# A nanobody against a Pontibacter BON domain-containing protein

The starting design is a nanobody that sits across a helix, a loop and neighbouring strands of its target, a BON domain-containing protein from Pontibacter.

Target: MGKRQIRIYRNQLADHLPDLLQQLTVQVVLRNRVVVQGVLQHVSVQELELLDGRRHKHTIPVPEVEEVIYDIEAPY

Starting nanobody: EVQLVESGGGQVETGGSLRLSCQASGSTDSIFRMAWFRQRPGKEREFVATIEVKYGSTTYGSSVKGRFTISRDNAKSTVYLQMNSLKPEDTAVYYCYALSDTRKSWGQGTQVTVSS

Predicted structure:
């Protein structure tokens, strides 16, 4: 048993909202390859808001997002 | 610590309506999202509806969209689920859920039974 990464690309965000909205911590990978890890507090068609581990708030326009990544426990 | 208490469940006929309530208490200042999930007999818990505390943005599961409405009290950490046009397949235990900066919290559940 182990953890499995789920990757959700920018154009798939709307289809996967229920799963994303259940996750406490996610990684948001930007198109410039910067990674922001934190609590995903807000999702809209225009932007995401994350609170990172140092309590800094990031407002990220959706066009700047490449993908969102989170871990789930493998059932097996 | 956040505690969630659901109410408003019960038995209703097909086509009827019910309104569920969920009162959050304790350390509620950091709650940024509240939601409803349900567990139908023999099934896994499934998403029903969610609302963002700050922006009021709502999202619904496909099986309830157009029939259910999530809302919250403007002043307090209370969330509601208005359920209209109920069907037998809506029979389930409905759970309140809150997401804060540091934890996920679940209520004890309230039974909704829709008779044919």
């Amino acid at each position: 048993m182990g953890k499995r990464q789920i990757r959700i690309y920018r154009n798939q965000l709307a289809d996967h909202l229920p799963d994303l909205l259940q996750q406490l911590t996610v990684q948001v990978v930007l198109r410039n390859r910067v990674v922001v890890q934190g609590v995903l507090q807000h999702v809209s068609v225009q932007e995401l808001e994350l609170l990172d581990g140092r309590r800094h708030k990031h407002t990220i326009p959706v066009p700047e997002v490449e993908e969102v990544i989170y871990d789930i426990e493998a059932p097996y | 610590e956040v505690q969630l208490v659901e109410s408003g469940g019960g038995q209703v006929e097909t086509g009827g309506s019910l309104r569920l309530s969920c009162q959050a208490s304790g350390s509620t200042d950091s709650i940024f999202r509240m939601a409803w999930f349900r567990q139908r007999p023999g099934k896994e818990r499934e998403f029903v509806a969610t609302i963002e505390v700050k922006y009021g943005s709502t999202t619904y599961g496909s099986s309830v969209k157009g029939r259910f409405t999530i809302s919250r009290d403007n002043a307090k950490s209370t969330v509601y689920l208005q359920m209209n046009s109920l069907k037998p397949e809506d029979t389930a235990v409905y759970y309140c859920y809150a997401l804060s900066d540091t934890r996920k919290s679940w209520g004890q559940g309230t039974q909704v039974t829709v008779s044919s």

All structures and binding effects here are computed, and none is measured. Residues are numbered sequentially along each chain, without an antibody numbering scheme.

The binder's Phe47, Arg33 and Phe37 rest against the target's helical Pro18, Leu21 and Gln22, respectively. Tyr97, Leu99 and Lys104 in CDR3 meet the end of that helix and the following loop. Phe32 in CDR1, Glu52 and Tyr55 in CDR2, and Asp101 in CDR3 face the target's strands. Each candidate is made from the running best and compared with it, and every edit is to the binder.

## CDR1 and CDR2 against the strands and helix

How does a candidate with F32R, T50S and Y55Q compare with the starting design? It is predicted to underperform badly, with no reliable placement on the target. In the starting design, Phe32 covers the target's Val39, Leu40 and Gln41, Thr50 grazes its Leu21, and Tyr55 lies against its His42 and hydrogen-bonds to its Glu49. Removing both aromatic rings may cost too much contact, but no single edit can be blamed.

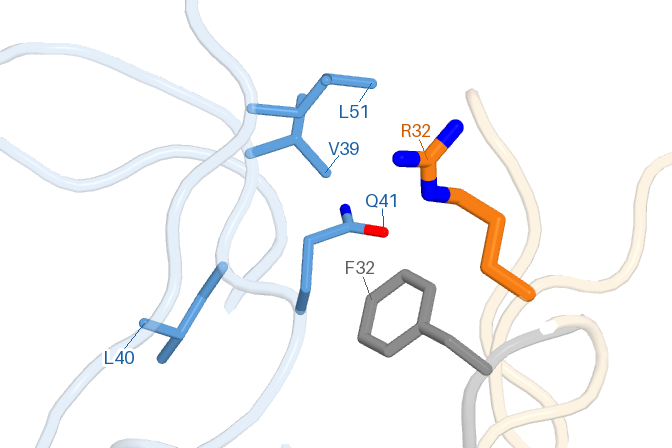
F32R near the target's Val39, Leu40, Gln41 and Leu51, with the old side chain gray, the new one orange and target residues blue. The close-ups each come from a single predicted structure, whose polar contacts are dashed; a bond that most other predictions lack is treated as absent in the text.

Suppose R33Y is swapped in: is that an upgrade? Yes, a predicted upgrade, and it becomes the running best. Tyr33 keeps arginine's contact with the target's Leu21 and adds a hydrogen bond to its Val43 backbone, while the binder's Glu52 loses its bond there. The binder's Thr50 and Tyr97 also close in on Leu21, with Tyr97 shifting its backbone hydrogen bond from the target's Gln22 to Leu21. A ring tipped with a hydroxyl plausibly suits a site with both a greasy side chain and an available backbone group.

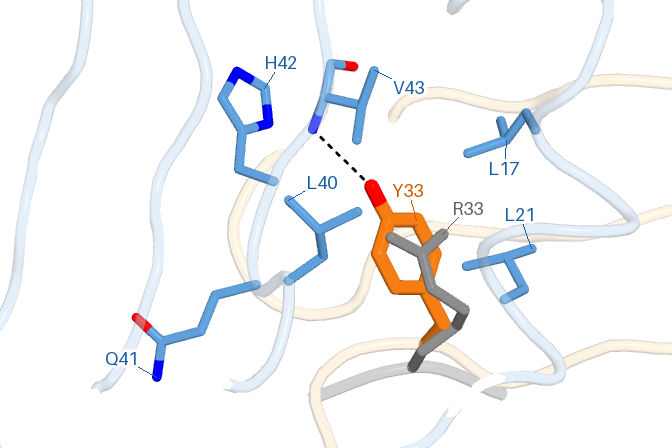
R33Y among the target's Leu17, Leu21 and Leu40 to Val43.

## Around the helix end and the loop

Is Y97L bad news for binding? Yes, predicted binding suffers. Tyr97 both touches the target's Leu21 and hydrogen-bonds to its backbone, whereas Leu97 makes no lasting contact. The binder's Leu99 also lets go of the target's Leu24. Leucine is hydrophobic but seems to lack the necessary reach and polar tip.

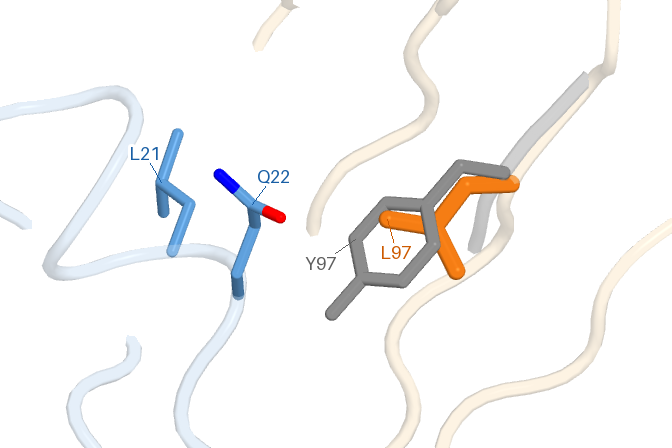
Y97L beside the target's Leu21 and Gln22.

Do Y33R, R103S and K104Q together compromise recognition? Yes, severely in the prediction, which finds no dependable binding position. The edits remove Tyr33's bond to the target's Val43, Arg103's glancing contact with its Leu24, and the lysine at 104 that bonds to its Gln22 backbone. The starting design docks with Arg33, so that reversal alone is unlikely to explain the collapse.

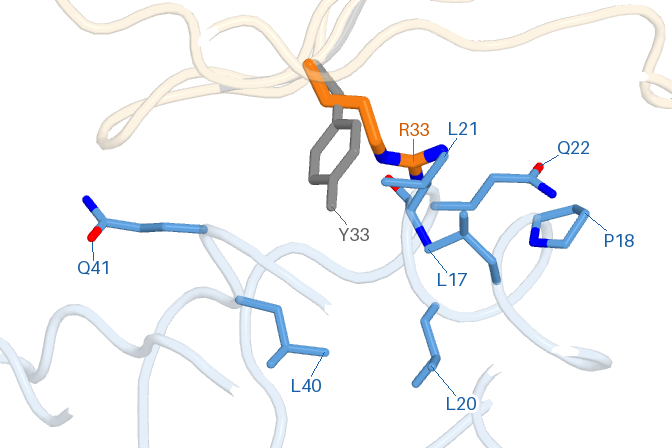
Y33R near the target's Leu17, Leu21 and Gln41, with the variant laid onto the earlier design's pose.

Is the S100T candidate worth pursuing? No, it is expected to bind worse. Serine and threonine both only brush the target's Leu24 and Val39, but the binder's Leu99 loses contact with the target's Leu21. The added branch may disturb CDR3's shape, though the contacts at position 100 offer no explanation.

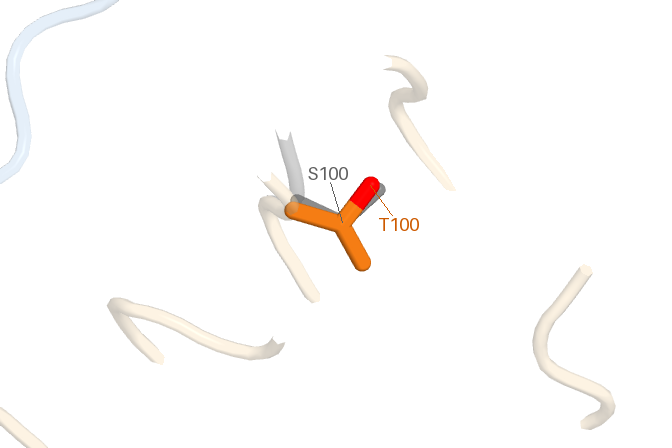
S100T, with no target residue close enough to be drawn.

How does combining S100D, T102I and K104F affect the binder? It falls far below the running best in the prediction and has no trustworthy placement. Ser100 and Thr102 only skim the target, while Lys104 lies against its Gln22 and bonds to that residue's backbone. A phenylalanine side chain cannot donate such a bond, and Asp100 brings charge near hydrophobic residues. Either could contribute.

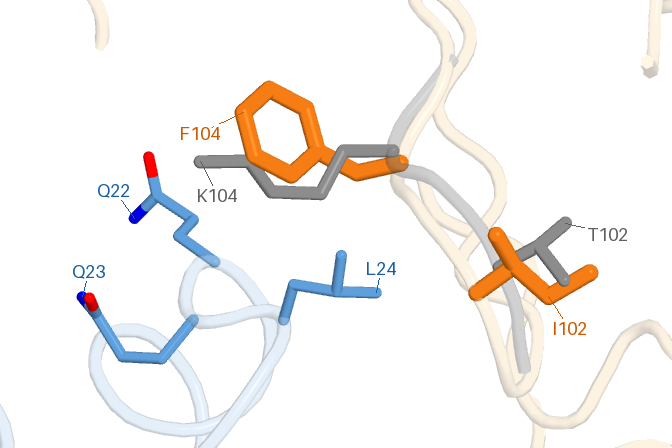
K104F and T102I by the target's Gln22, Gln23 and Leu24, with the variant laid onto the earlier design's pose.

## The strand face and the adjoining helix

Suppose F32I, Y55K and D101F go in together: is that an upgrade? No, it is a large predicted downgrade, with the docking left uncertain. The candidate gives up Phe32's ring against the target's Val39 and Gln41, Tyr55's ring against its His42, and Asp101's salt bridge to its Arg55. The new lysine could in principle pair with the target's Glu49, but nothing shows that it does.

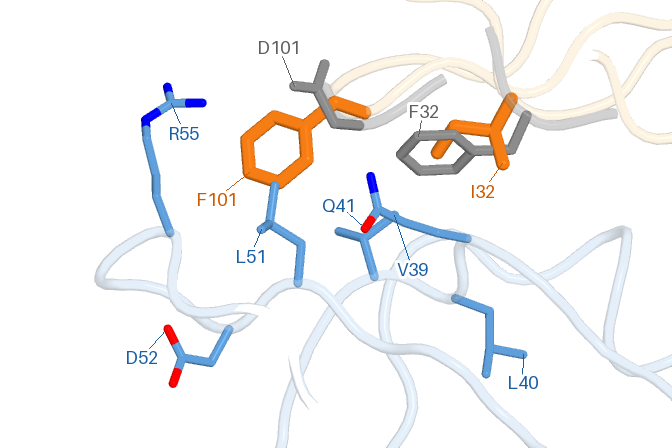
D101F and F32I near the target's Val39, Gln41, Leu51 and Arg55.

Are F32L, E52R and L99V bad news together? Yes, modelled binding suffers greatly, and no convincing complex forms. In the running best, Glu52 hydrogen-bonds to the target's His42, and Leu99 spans its Leu21 and Leu24. Arginine reverses the charge facing His42, while the other edits shrink hydrophobic side chains. Their separate effects are unknown.

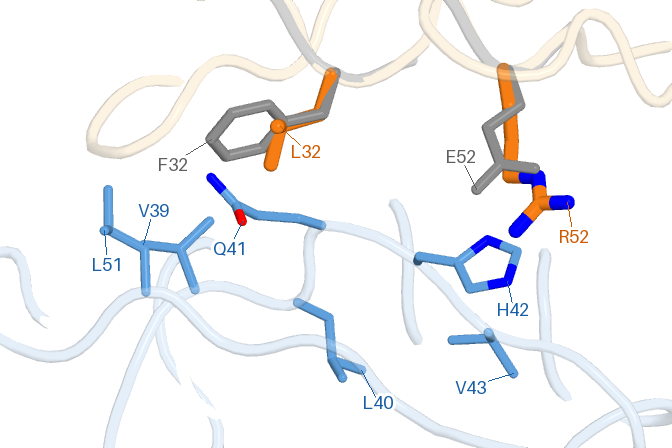
E52R and F32L along the target's Val39 to Val43, with the variant laid onto the earlier design's pose.

Does the combination of F32I, Y33E and T102Y compromise recognition? Yes, predicted recognition is far poorer, and the binder's position is unresolved. Glu33 puts a negative charge where tyrosine meets the target's Leu21 and Val43 backbone, which seems a poor match. However, Phe32's ring is also gone and a bulky one arrives at position 102, near the target's Leu24, so the cause is unclear.

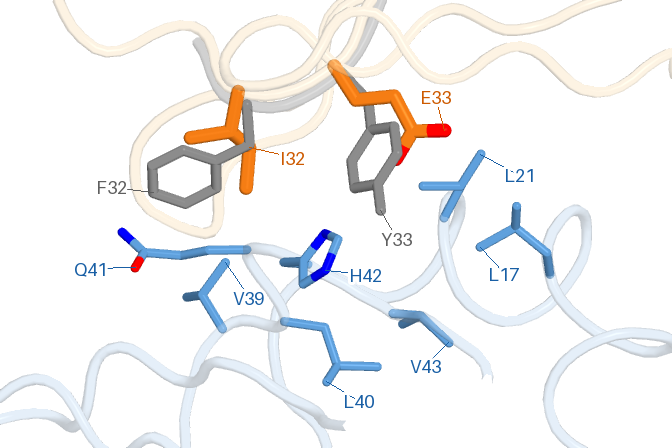
Y33E and F32I near the target's Leu21 and Val39 to Val43, with the variant laid onto the earlier design's pose.

Is Y97V worth pursuing? No, it is predicted to bind far worse, without a credible placement. Valine is shorter than the leucine already tried and likewise has no hydroxyl. It probably cannot replace either tyrosine's contact with the target's Leu21 or its bond to that backbone.

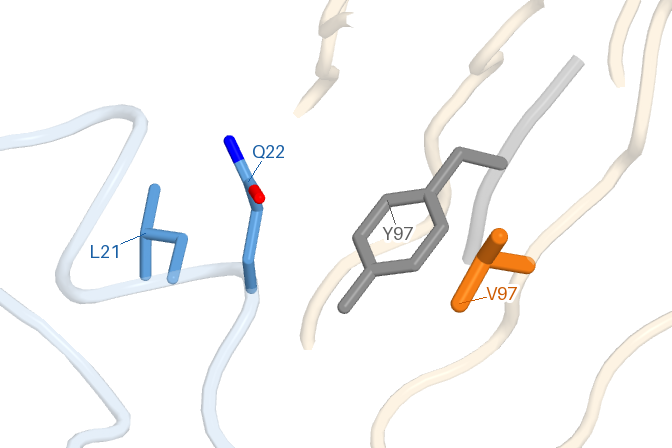
Y97V beside the target's Leu21 and Gln22.

How does a candidate with Y55S, L99V and D101L measure up? It is predicted to underperform by a wide margin, and its docking is unreliable. Serine keeps a hydroxyl but lacks Tyr55's reach toward the target's His42 and Glu49. Valine shortens the side chain facing the target's Leu21 and Leu24, and leucine removes the charge paired with its Arg55. Any of these may matter.

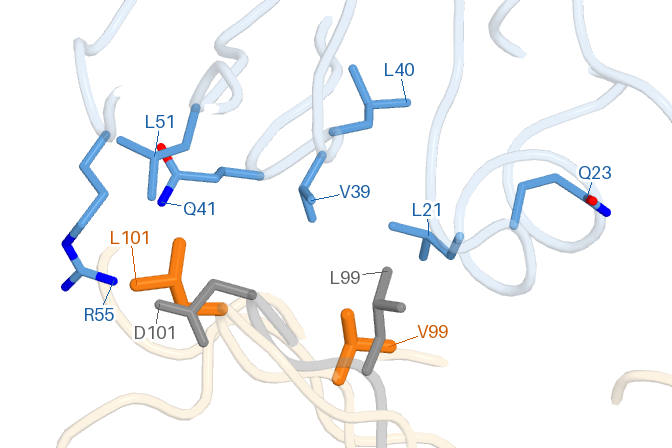
D101L and L99V near the target's Leu21, Val39, Leu51 and Arg55.

Suppose D101L is made alone: is that an upgrade? No, a predicted downgrade, though the binder still docks. Leu101 keeps contact with the target's Leu51 and touches its Arg55 but cannot form the salt bridge. The binder's Tyr33 also loses its bond to the target's Val43 backbone. This site seems to prefer a polar group, and the milder loss suggests that Y55S or L99V contributes to the previous result.

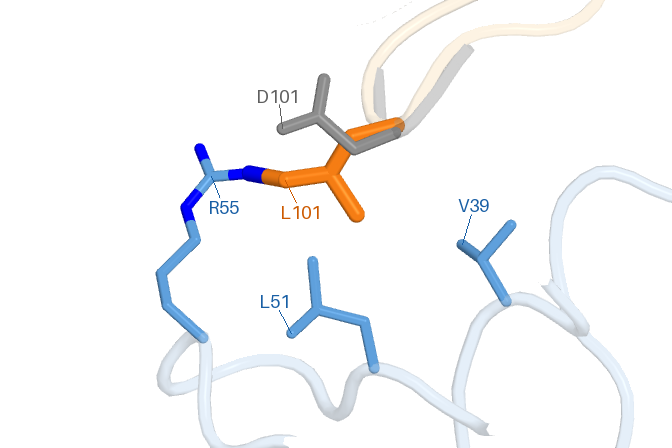
D101L beside the target's Val39, Leu51 and Arg55.

Is F32N bad news for binding? No, predicted binding rises sharply, and this candidate becomes the running best. Asn32 keeps phenylalanine's contact with the target's Gln41 and gives up the one with Val39. The binder's Tyr33 now touches the target's His42, and Asp101 exchanges its Arg55 salt bridge for a hydrogen bond to Gln41. A smaller, polar residue may let its neighbours settle against the strand. Neither the ring at 32 nor that salt bridge appears essential.

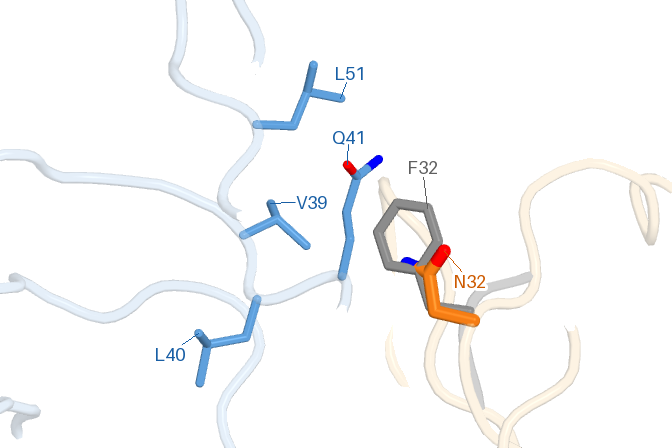
F32N beside the target's Val39, Leu40, Gln41 and Leu51.

## The helix and its borders

Do T28I, L99Q and K104R together compromise recognition? No, predicted recognition improves, and all three edits join the running best. Gln99 trades leucine's contacts with the target's Leu21 and Leu24 for a hydrogen bond to its Leu40 backbone. Arg104 keeps lysine's bond to the target's Gln22 backbone and spreads along Gln22, Gln23 and Leu24. Position 28 has no stable contact before or after, and the binder's Thr59 leaves the target's Leu17. The CDR3 edits are the likelier contributors, but none is tested alone.

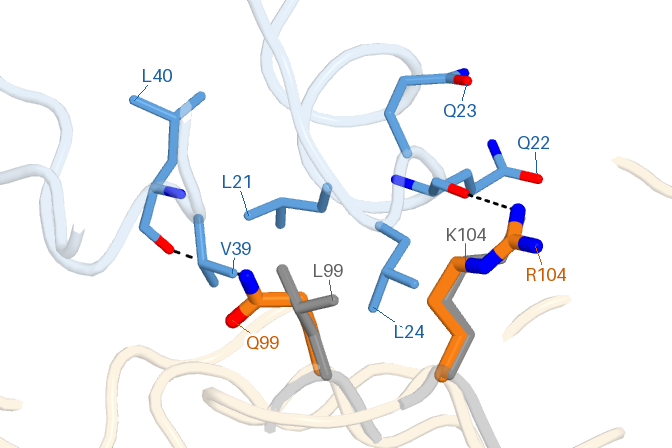
K104R and L99Q near the target's Leu21 to Leu24, Val39 and Leu40.

Is T50P worth pursuing? No, it is expected to bind far worse. Proline still touches the target's Leu21, and the only contact lost is between the binder's Arg104 and the target's Gln22, which hardly explains so large a drop. Proline lacks a backbone NH and may distort the binder's strand leading into CDR2.

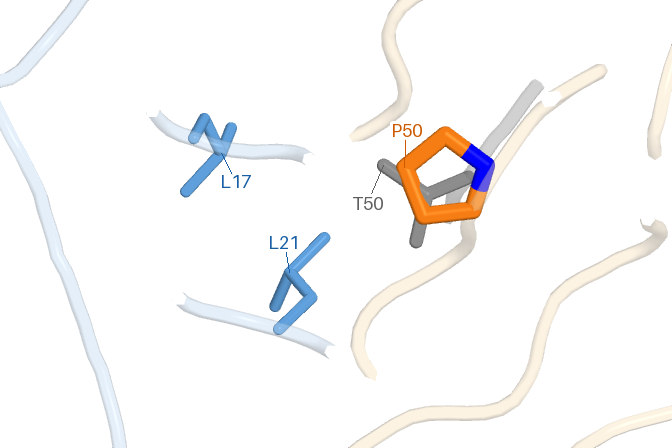
T50P beside the target's Leu17 and Leu21.

How does Y97R compare with the running best? It is predicted to be much weaker and cannot be placed with any certainty. Tyr97 lies against the target's Leu21 and Gln22 and bonds to the Leu21 backbone. Arginine has length and hydrogen-bond donors, but it is flexible and charged. Taken with leucine and valine, this suggests the site wants a neutral ring with a polar tip.

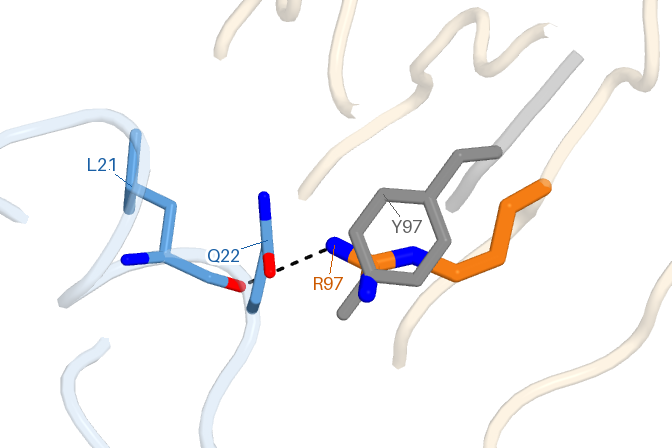
Y97R beside the target's Leu21 and Gln22.

Suppose Y33M is swapped in: is that an upgrade? No, it is a steep predicted downgrade, with no well-defined complex. Methionine could cover the target's Leu21 but has no hydroxyl to bond to its Val43 backbone. Arginine also lacks that bond and still docks in the starting design, so tyrosine's shape or the surrounding edits probably matter too.

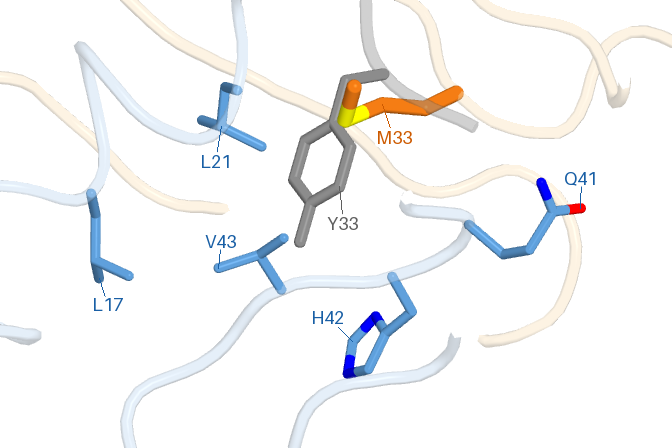
Y33M among the target's Leu17, Leu21 and Gln41 to Val43.

## What the target wants

The overall best carries T28I, F32N, R33Y, L99Q and K104R. It is predicted to bind far better than the starting design, with a confidently modelled interface.

Final nanobody: EVQLVESGGGQVETGGSLRLSCQASGSIDSINYMAWFRQRPGKEREFVATIEVKYGSTTYGSSVKGRFTISRDNAKSTVYLQMNSLKPEDTAVYYCYAQSDTRRSWGQGTQVTVSS

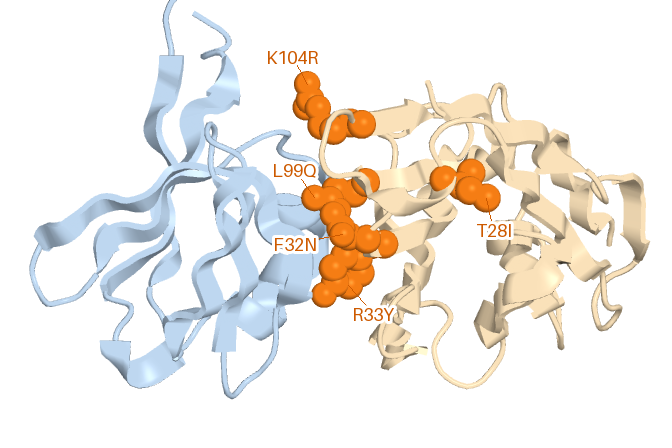
The final complex, with the target pale blue, the binder pale orange and side chains that differ from the start as orange spheres.

At the target's helix, the predictions favor tyrosines at binder positions 33 and 97, each touching Leu21 and bonding to target backbone. Thr50 adds to that patch, and the untested framework residues Phe37 and Phe47 cover the target's Gln22 and Pro18.

Along the strands, they favor a small polar asparagine at 32 and aspartate at 101, both facing the target's Gln41. Glu52 and Tyr55 engage the target's His42, with Tyr55 also bonding to its Glu49, though they are only changed in combinations. Gln99 and Arg104, supported as a group with Ile28, reach the target's backbone at Leu40 and Gln22. The binder's Lys54 remains near the target's Lys57, a possible repulsion that goes untested.

The predictions argue against aliphatic or charged replacements for Tyr33 and Tyr97, proline at 50, threonine at 100 and leucine at 101. Overall, they favor rings around the target's Leu21 and polar groups that reach its backbone and strand side chains.